User: The target is a bacterial CENP-V/GFA domain-containing protein: MSVTTAPFACTYDDGTTGALTEGLEGLNGKRVTQCALSRICGSCGRPLGRPIAFVGSGAEVARNAFHFPPLHLACAEQVVQQVATWQLVTTAGFEFVRPAKQDIDRRPTFEPNSLL

The starting design is a 73-residue minibinder: NYFELEELRYLIRYFARKQEEGGISASEARNLLRVLQRKYRKLKREGELDEYDTEDVEVAVELLKRIIKIKEQ

Here is the predicted structure of the unmutated complex.
């Protein structure tokens, strides 16, 4: 079987999936926006509760701004192991941020805003 | 049109906040859908929407229509 487990945020309308990589090349922007607006987990696609978890590089943790959408803690624990350099943080809430017109990185971010 | 764009972006954030607070009624969803679509059409006609504003509205409209369908069935 050649099937890989793909997070909801890496699935596409045509039934294909993107690989989960540090560069996030497989991340589907529409799914990310859906996660933000519907408050669903980027891995399993089911409604979020608390705590909310984010996964990302050390740089994303340091900036407190994540490209991968929010996750259930248990889902994040599985997802974080898929990319060796990723770290996991937890939060009670977040803000969804679109880039400014001058920003070179055109991808939105999620910014945790509640104490861990 | 800058004022209208800011109102559109506010409505998107408002929708996201209502989803966090436990969702939105069918009546509220209908009202929000009507206002979002009106502002979207105006701004699109004026060429004022970027790709991300367009995506946000398209996703929000799809979600609102689904909410209305589910809650009225």
């Amino acid at each position: 079987m050649s099937v890989t487990t793909a997070p909801f945020a890496c699935t596409y309308d045509d039934g294909t999936t993107g690989a989960l990589t540090e560069g996030l090349e497989g991340l589907n922007g529409k799914r990310v926006t859906q996660c933000a607006l519907s408050r669903i987990c980027g891995s399993c696609g089911r409604p979020l509760g608390r705590p909310i978890a984010f996964v990302g590089s050390g740089a994303e943790v340091a900036r407190n701004a994540f490209h991968f959408p929010p996750l259930h803690l248990a889902c994040a624990e599985q997802v974080v192991q898929q990319v060796a350099t990723w770290q996991l943080v937890t939060t009670a809430g977040f803000e969804f941020v679109r880039p400014a017109k001058q920003d070179i990185d055109r991808r939105p971010t999620f910014e945790p805003n509640s104490l861990l | 049109n800058y004022f209208e764009l800011e109102e559109l972006r506010y409505l998107i954030r408002y929708f996201a906040r209502k989803q966090e607070e436990g969702g939105i009624s069918a009546s509220e969803a209908r009202n929000l859908l009507r206002v979002l679509q009106r502002k979207y059409r105006k701004l699109k006609r004026e060429g004022e929407l970027d790709e991300y504003d367009t995506e946000d509205v398209e996703v929000a409209v799809e979600l609102l229509k689904r909410i209305i369908k589910i809650k009225e069935q």

How does it sit on the target?

Model: Every structure and effect on binding here comes from computation rather than experiment. On binder helix 1, Ala16 rests against target Leu37, and Glu20 forms a salt bridge with target Arg39. On helix 3, Val59 nestles among target Thr33, Gln34 and Leu37, Glu55 hydrogen-bonds to Thr33, and Asp56 pairs with target Arg98. Binder Tyr52 lies against target Arg98, Pro99 and Arg106, hydrogen-bonding to the Arg106 backbone.

User: Binder Ala60 grazes target Leu37. Would the A60R variant bind more weakly than the starting baseline, or more strongly?

Model: More weakly, the prediction says. No reliable pose emerges, but a long, charged arginine may be hard to fit beside that leucine.

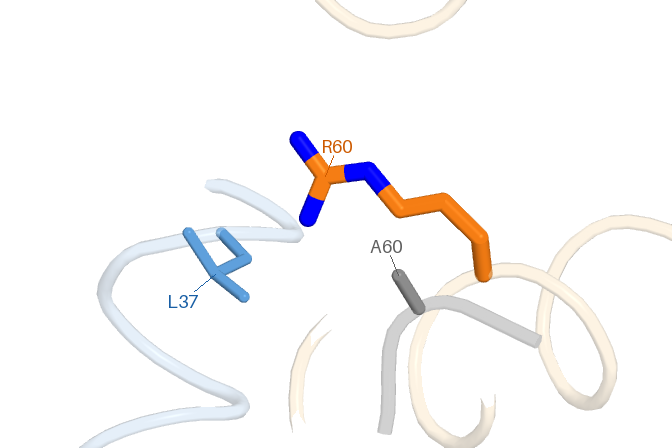
A60R beside target Leu37, with the old side chain gray, the new one orange and the target's residues blue. Each close-up shows one of several predicted models, with close polar atoms joined by dashes; the description keeps to bonds found in a majority of the models.

User: Binder Asp50, in a loop, just reaches target Lys101. Is predicted binding worse or better with D50S?

Model: Neither; about unchanged, so the baseline stays. Serine makes no lasting contact, and the brush with Lys101 probably contributes little.

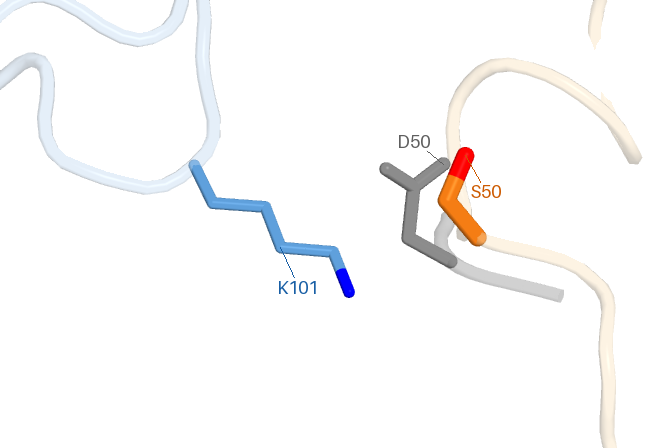
D50S near target Lys101.

User: Binder Phe15 has no stable contact, while Glu20 pairs with target Arg39. Is F15A/E20M an upgrade or a downgrade?

Model: A predicted downgrade, with no dependable pose. Methionine cannot keep the salt bridge, but either mutation could be responsible.

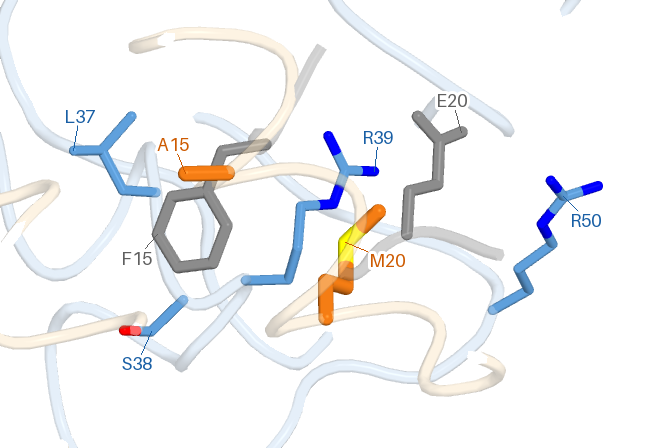
F15A/E20M laid onto the earlier design's pose, with target Leu37, Ser38, Arg39 and Arg50.

User: Binder Glu55 hydrogen-bonds to target Thr33. Would E55M make binding weaker or stronger?

Model: Stronger, by prediction, and it becomes the baseline. Met55 lies against target Gly29 and Lys30. A flexible, nonpolar side chain plausibly suits the exposed glycine and the hydrocarbon stretch of the lysine.

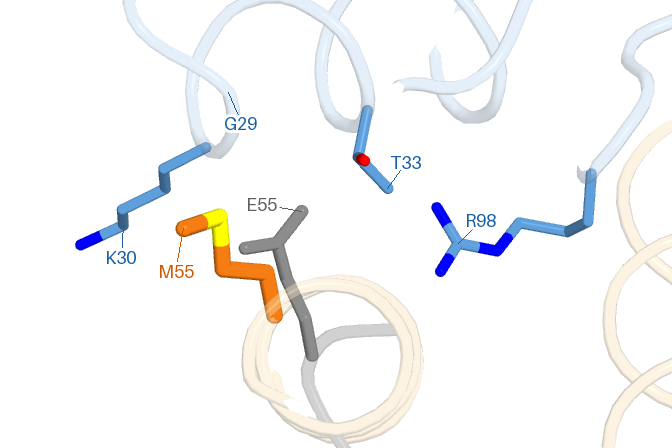
E55M with target Gly29, Lys30, Thr33 and Arg98.

User: Binder Asp56 now hydrogen-bonds to target Thr33 as well as pairing with Arg98. Is binding worse or better with D56E?

Model: Far better in the model, so it joins the baseline. Glu56 keeps the salt bridge but drops the hydrogen bond, and binder Tyr52 stops packing against target Arg106. The extra carbon may let the charges meet with less strain, though the contacts alone don't explain so large a gain.

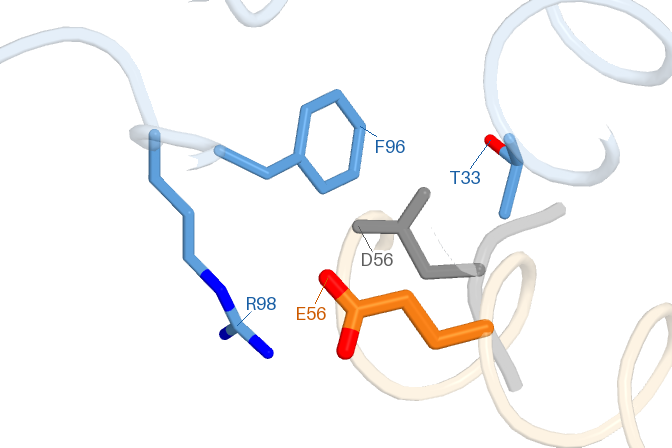
D56E with target Thr33, Phe96 and Arg98.

User: In this baseline, binder Asp50 forms a salt bridge with target Arg98. Is D50T an upgrade or a downgrade?

Model: A large predicted downgrade. Thr50 only skims target Lys101. Binder Tyr52 trades its hydrogen bond to target Arg106 for one to Thr33 and meets Pro108. Binder Arg9 leans on target Arg98, and binder Val59 leaves target Leu37. Serine was tolerated before Asp50 paired with Arg98, so the acid probably matters once that bridge exists, although threonine's branching could also disturb the loop.

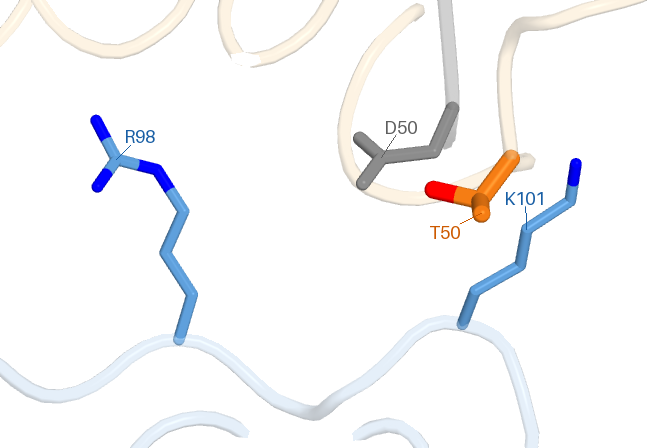
D50T with target Arg98 and Lys101.

User: Binder Asp53 also pairs with target Arg98. Would the D53W variant bind more weakly or more strongly?

Model: Far more weakly, as modelled. Trp53 lies against Arg98 without offsetting its charge. Binder Tyr52 shifts from target Arg98 to Arg106, Arg107 and Pro108, and binder Met55 loses a contact with target Thr33. Bulk seems a poor substitute for charge here.

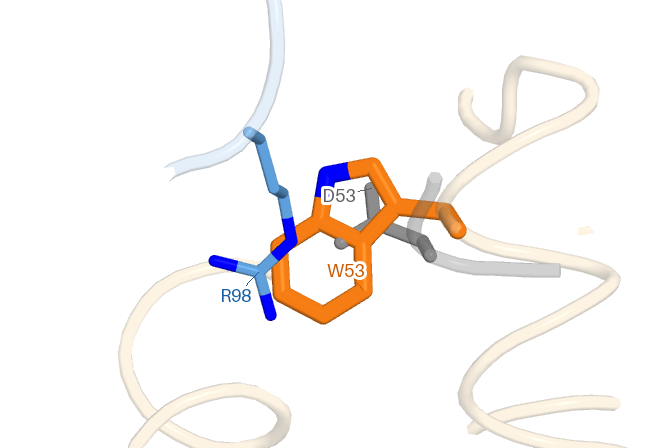
D53W beside target Arg98.

User: Binder Gln19 rests on target Ser38, and binder Leu63 on target Gln34. Is predicted binding worse or better with Q19M/L63A?

Model: Better, and both mutations are carried forward. Met19 still covers Ser38, Ala63 only grazes that serine, and binder Phe15 now meets target Leu37. Helix 1 may settle more snugly, but this round cannot separate the two effects.

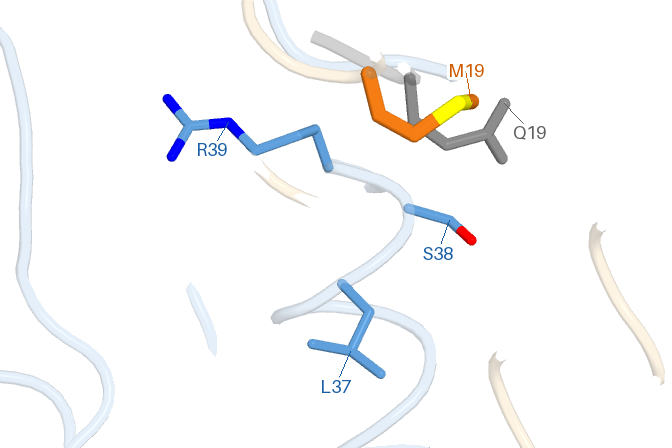
Q19M with target Leu37, Ser38 and Arg39.

User: Binder Glu56 pairs with target Arg98, and binder Ala63 is just within reach of target Ser38. Is E56K/A63V an upgrade or a downgrade?

Model: A downgrade in predicted binding. Lys56 lies against target Thr33 and Leu37, while Val63 brushes target Gln34 and Ser38. Reversing the charge beside Arg98 is the likelier cause, though the valine may contribute.

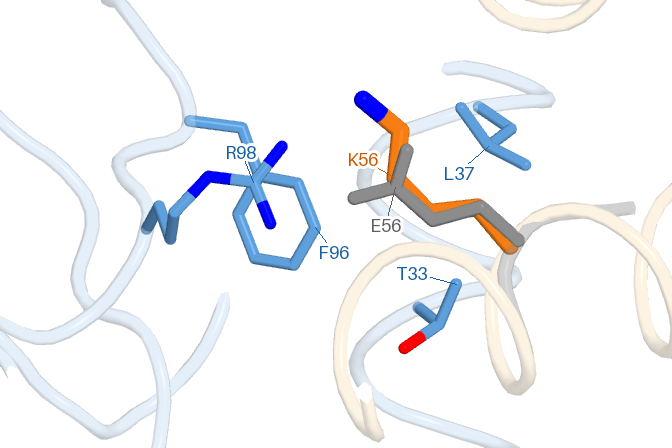
E56K with target Thr33, Leu37, Phe96 and Arg98.

User: Binder Val59 sits among target Thr33, Gln34 and Leu37. Would V59L make binding weaker or stronger?

Model: It is expected to be far weaker, and the variant has no trustworthy pose. Valine probably fits closely against this target helix, leaving little room for a longer, differently branched side chain.

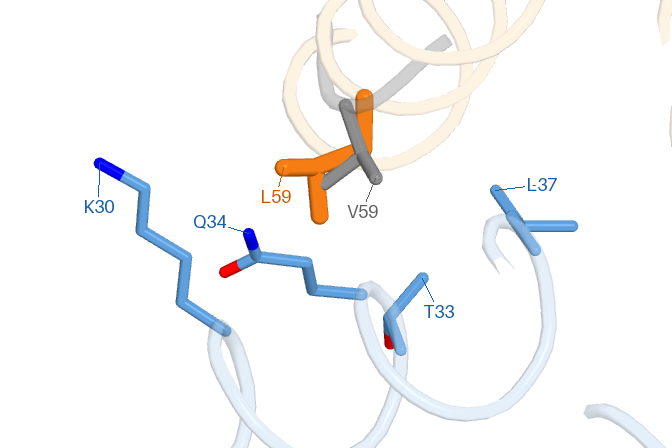
V59L with target Lys30, Thr33, Gln34 and Leu37.

User: Binder Tyr52 lies on target Arg98 and Pro99 and hydrogen-bonds to the Arg106 backbone. Is binding worse or better with Y52M?

Model: Worse, by prediction. Met52 touches target Phe96, Arg98 and Pro108, while binder Arg9 and Glu56 gain packing against target Arg98 and Leu37, respectively. These contacts apparently cannot replace a flat ring tipped with a hydrogen-bonding hydroxyl.

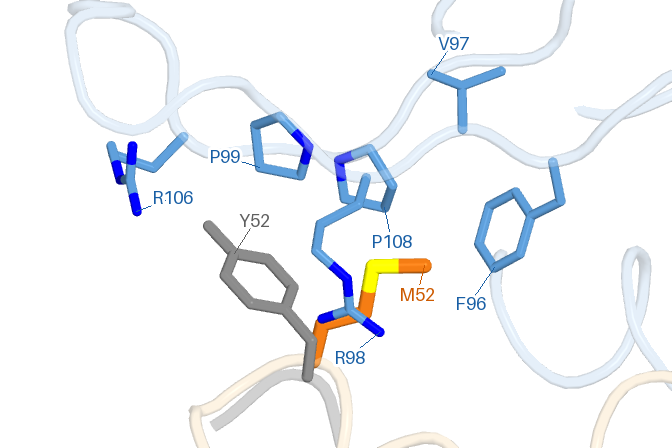
Y52M with target Phe96, Arg98, Pro99, Arg106 and Pro108.

User: Binder Arg9 sits close to another positive charge, target Arg98. Is R9I an upgrade or a downgrade?

Model: A steep computed downgrade. Ile9 rests against Arg98, but binder Asp50 loses its salt bridge to that residue. Despite the apparent repulsion, Arg9 may help organize the binder's acids around the target arginine.

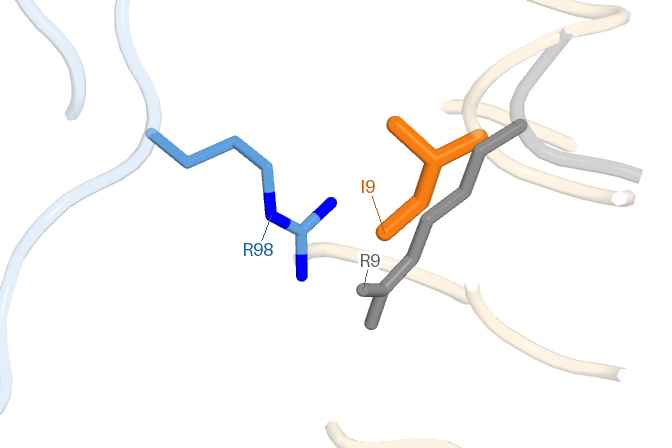
R9I beside target Arg98.

User: Binder Glu62 forms a salt bridge with target Lys30. Would the E62D variant bind more weakly or more strongly?

Model: Probably neither; the predictions are roughly equal, and Glu62 stays. The shorter aspartate scarcely reaches Lys30, suggesting that this bridge adds little, as is common for charge pairs exposed to water.

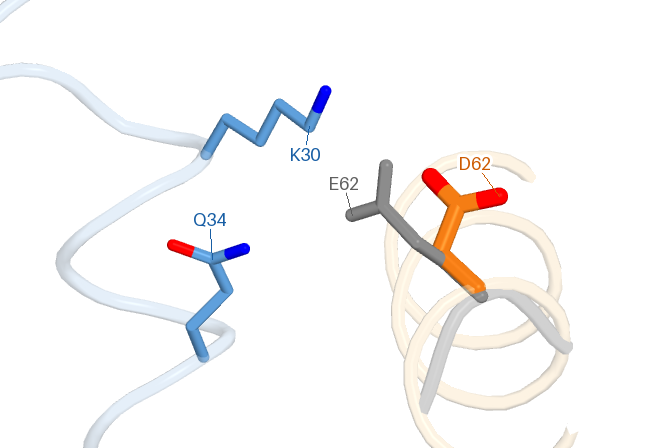
E62D with target Lys30 and Gln34.

User: Binder Phe15 leans on target Leu37. Is modelled binding worse or better with F15L?

Model: Worse. Leu15 holds no consistent contact, although binder Glu58 gains a salt bridge with target Lys30. Leucine probably lacks the reach of the aromatic ring.

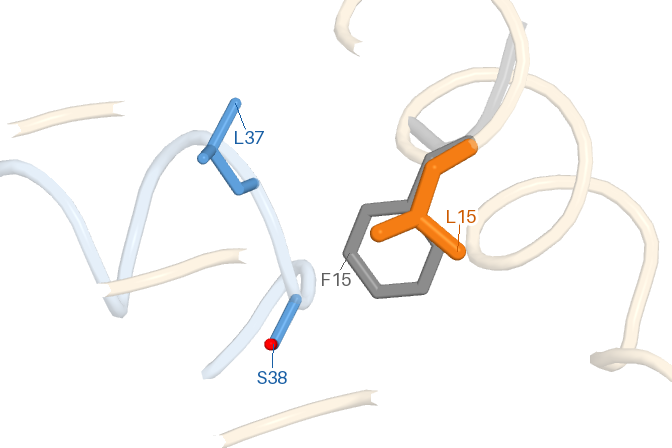
F15L with target Leu37 and Ser38.

User: Binder Phe15 and, faintly, Ala60 both touch target Leu37. Is F15M/A60I an upgrade or a downgrade?

Model: A predicted downgrade. Binder Ile60, Arg13 and Glu56 all press on Leu37, and binder Glu58 pairs with target Lys30. However, Met15 has no stable contact, and binder Met19 leaves target Ser38. Losing the ring may again hurt, or isoleucine may crowd the interface; the two are not separated here.

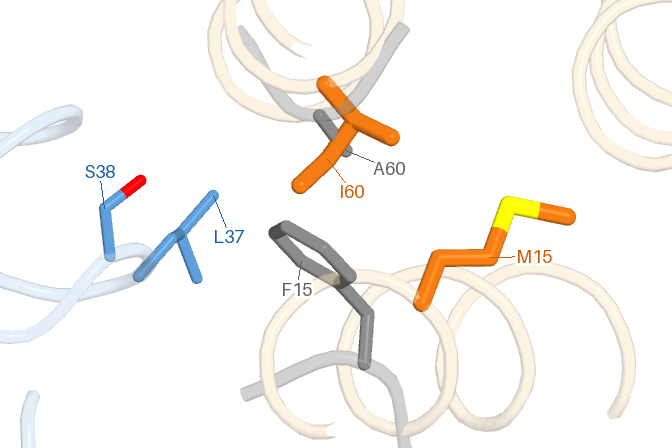
F15M/A60I with target Leu37 and Ser38.

User: Binder Phe15 covers target Leu37, and binder Asp50 pairs with target Arg98. Would F15V/D50S make binding weaker or stronger?

Model: Far weaker in the prediction, with no reliable pose to inspect. D50S was neutral in the starting design, but here it removes a salt bridge while F15V removes the ring. Either loss, or both, could explain the drop.

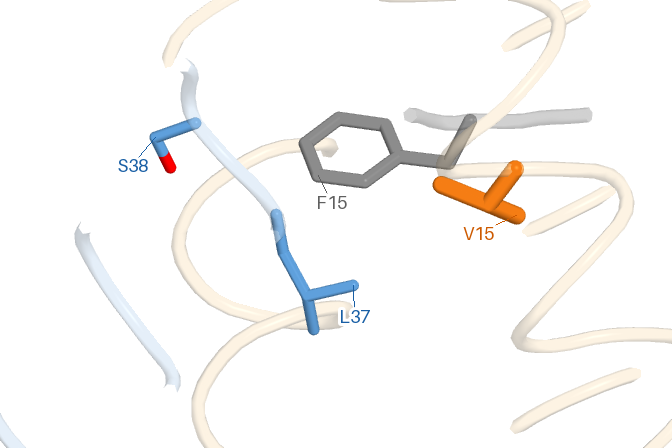
F15V with target Leu37 and Ser38.

User: Which design is best overall?

Model: The one carrying Q19M/E55M/D56E/L63A, which has a confidently modelled interface and is predicted to bind far better than the start: NYFELEELRYLIRYFARKMEEGGISASEARNLLRVLQRKYRKLKREGELDEYDTMEVEVAVEALKRIIKIKEQ

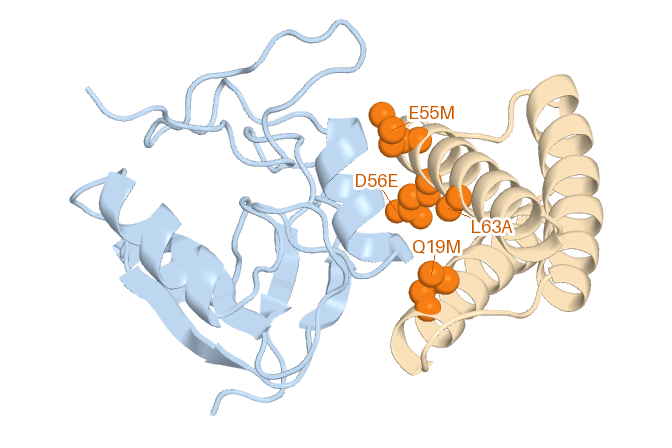
The whole final complex, with the target pale blue, the binder pale orange and side chains that differ from the start as orange spheres.

User: What does this target want from a binder?

Model: The predictions favor a cluster of acids around target Arg98: binder Asp50, Asp53 and Glu56, with glutamate much preferred to aspartate at 56. They also favor keeping binder Arg9 nearby, and Tyr52 to cover the target loop and hydrogen-bond to its backbone.

Around target Leu37, they favor closely fitted nonpolar side chains: a compact valine at binder position 59, a phenylalanine at 15 and probably a small residue at 60, alongside Ile12 and Ala16. Binder Met55 suits the surface by target Lys30 and Thr33, while binder Met19 and Ala63 are supported only as a pair. Binder Glu20 bridges to target Arg39 and Arg50, though it is never changed alone, and binder Glu62 tolerates shortening.

The predictions argue against removing or reversing the negative charges around target Arg98, putting leucine at binder position 59 or arginine at 60, and giving up the binder's rings at 15 and 52. Extra contacts elsewhere repeatedly fail to make up for losing those acids or rings.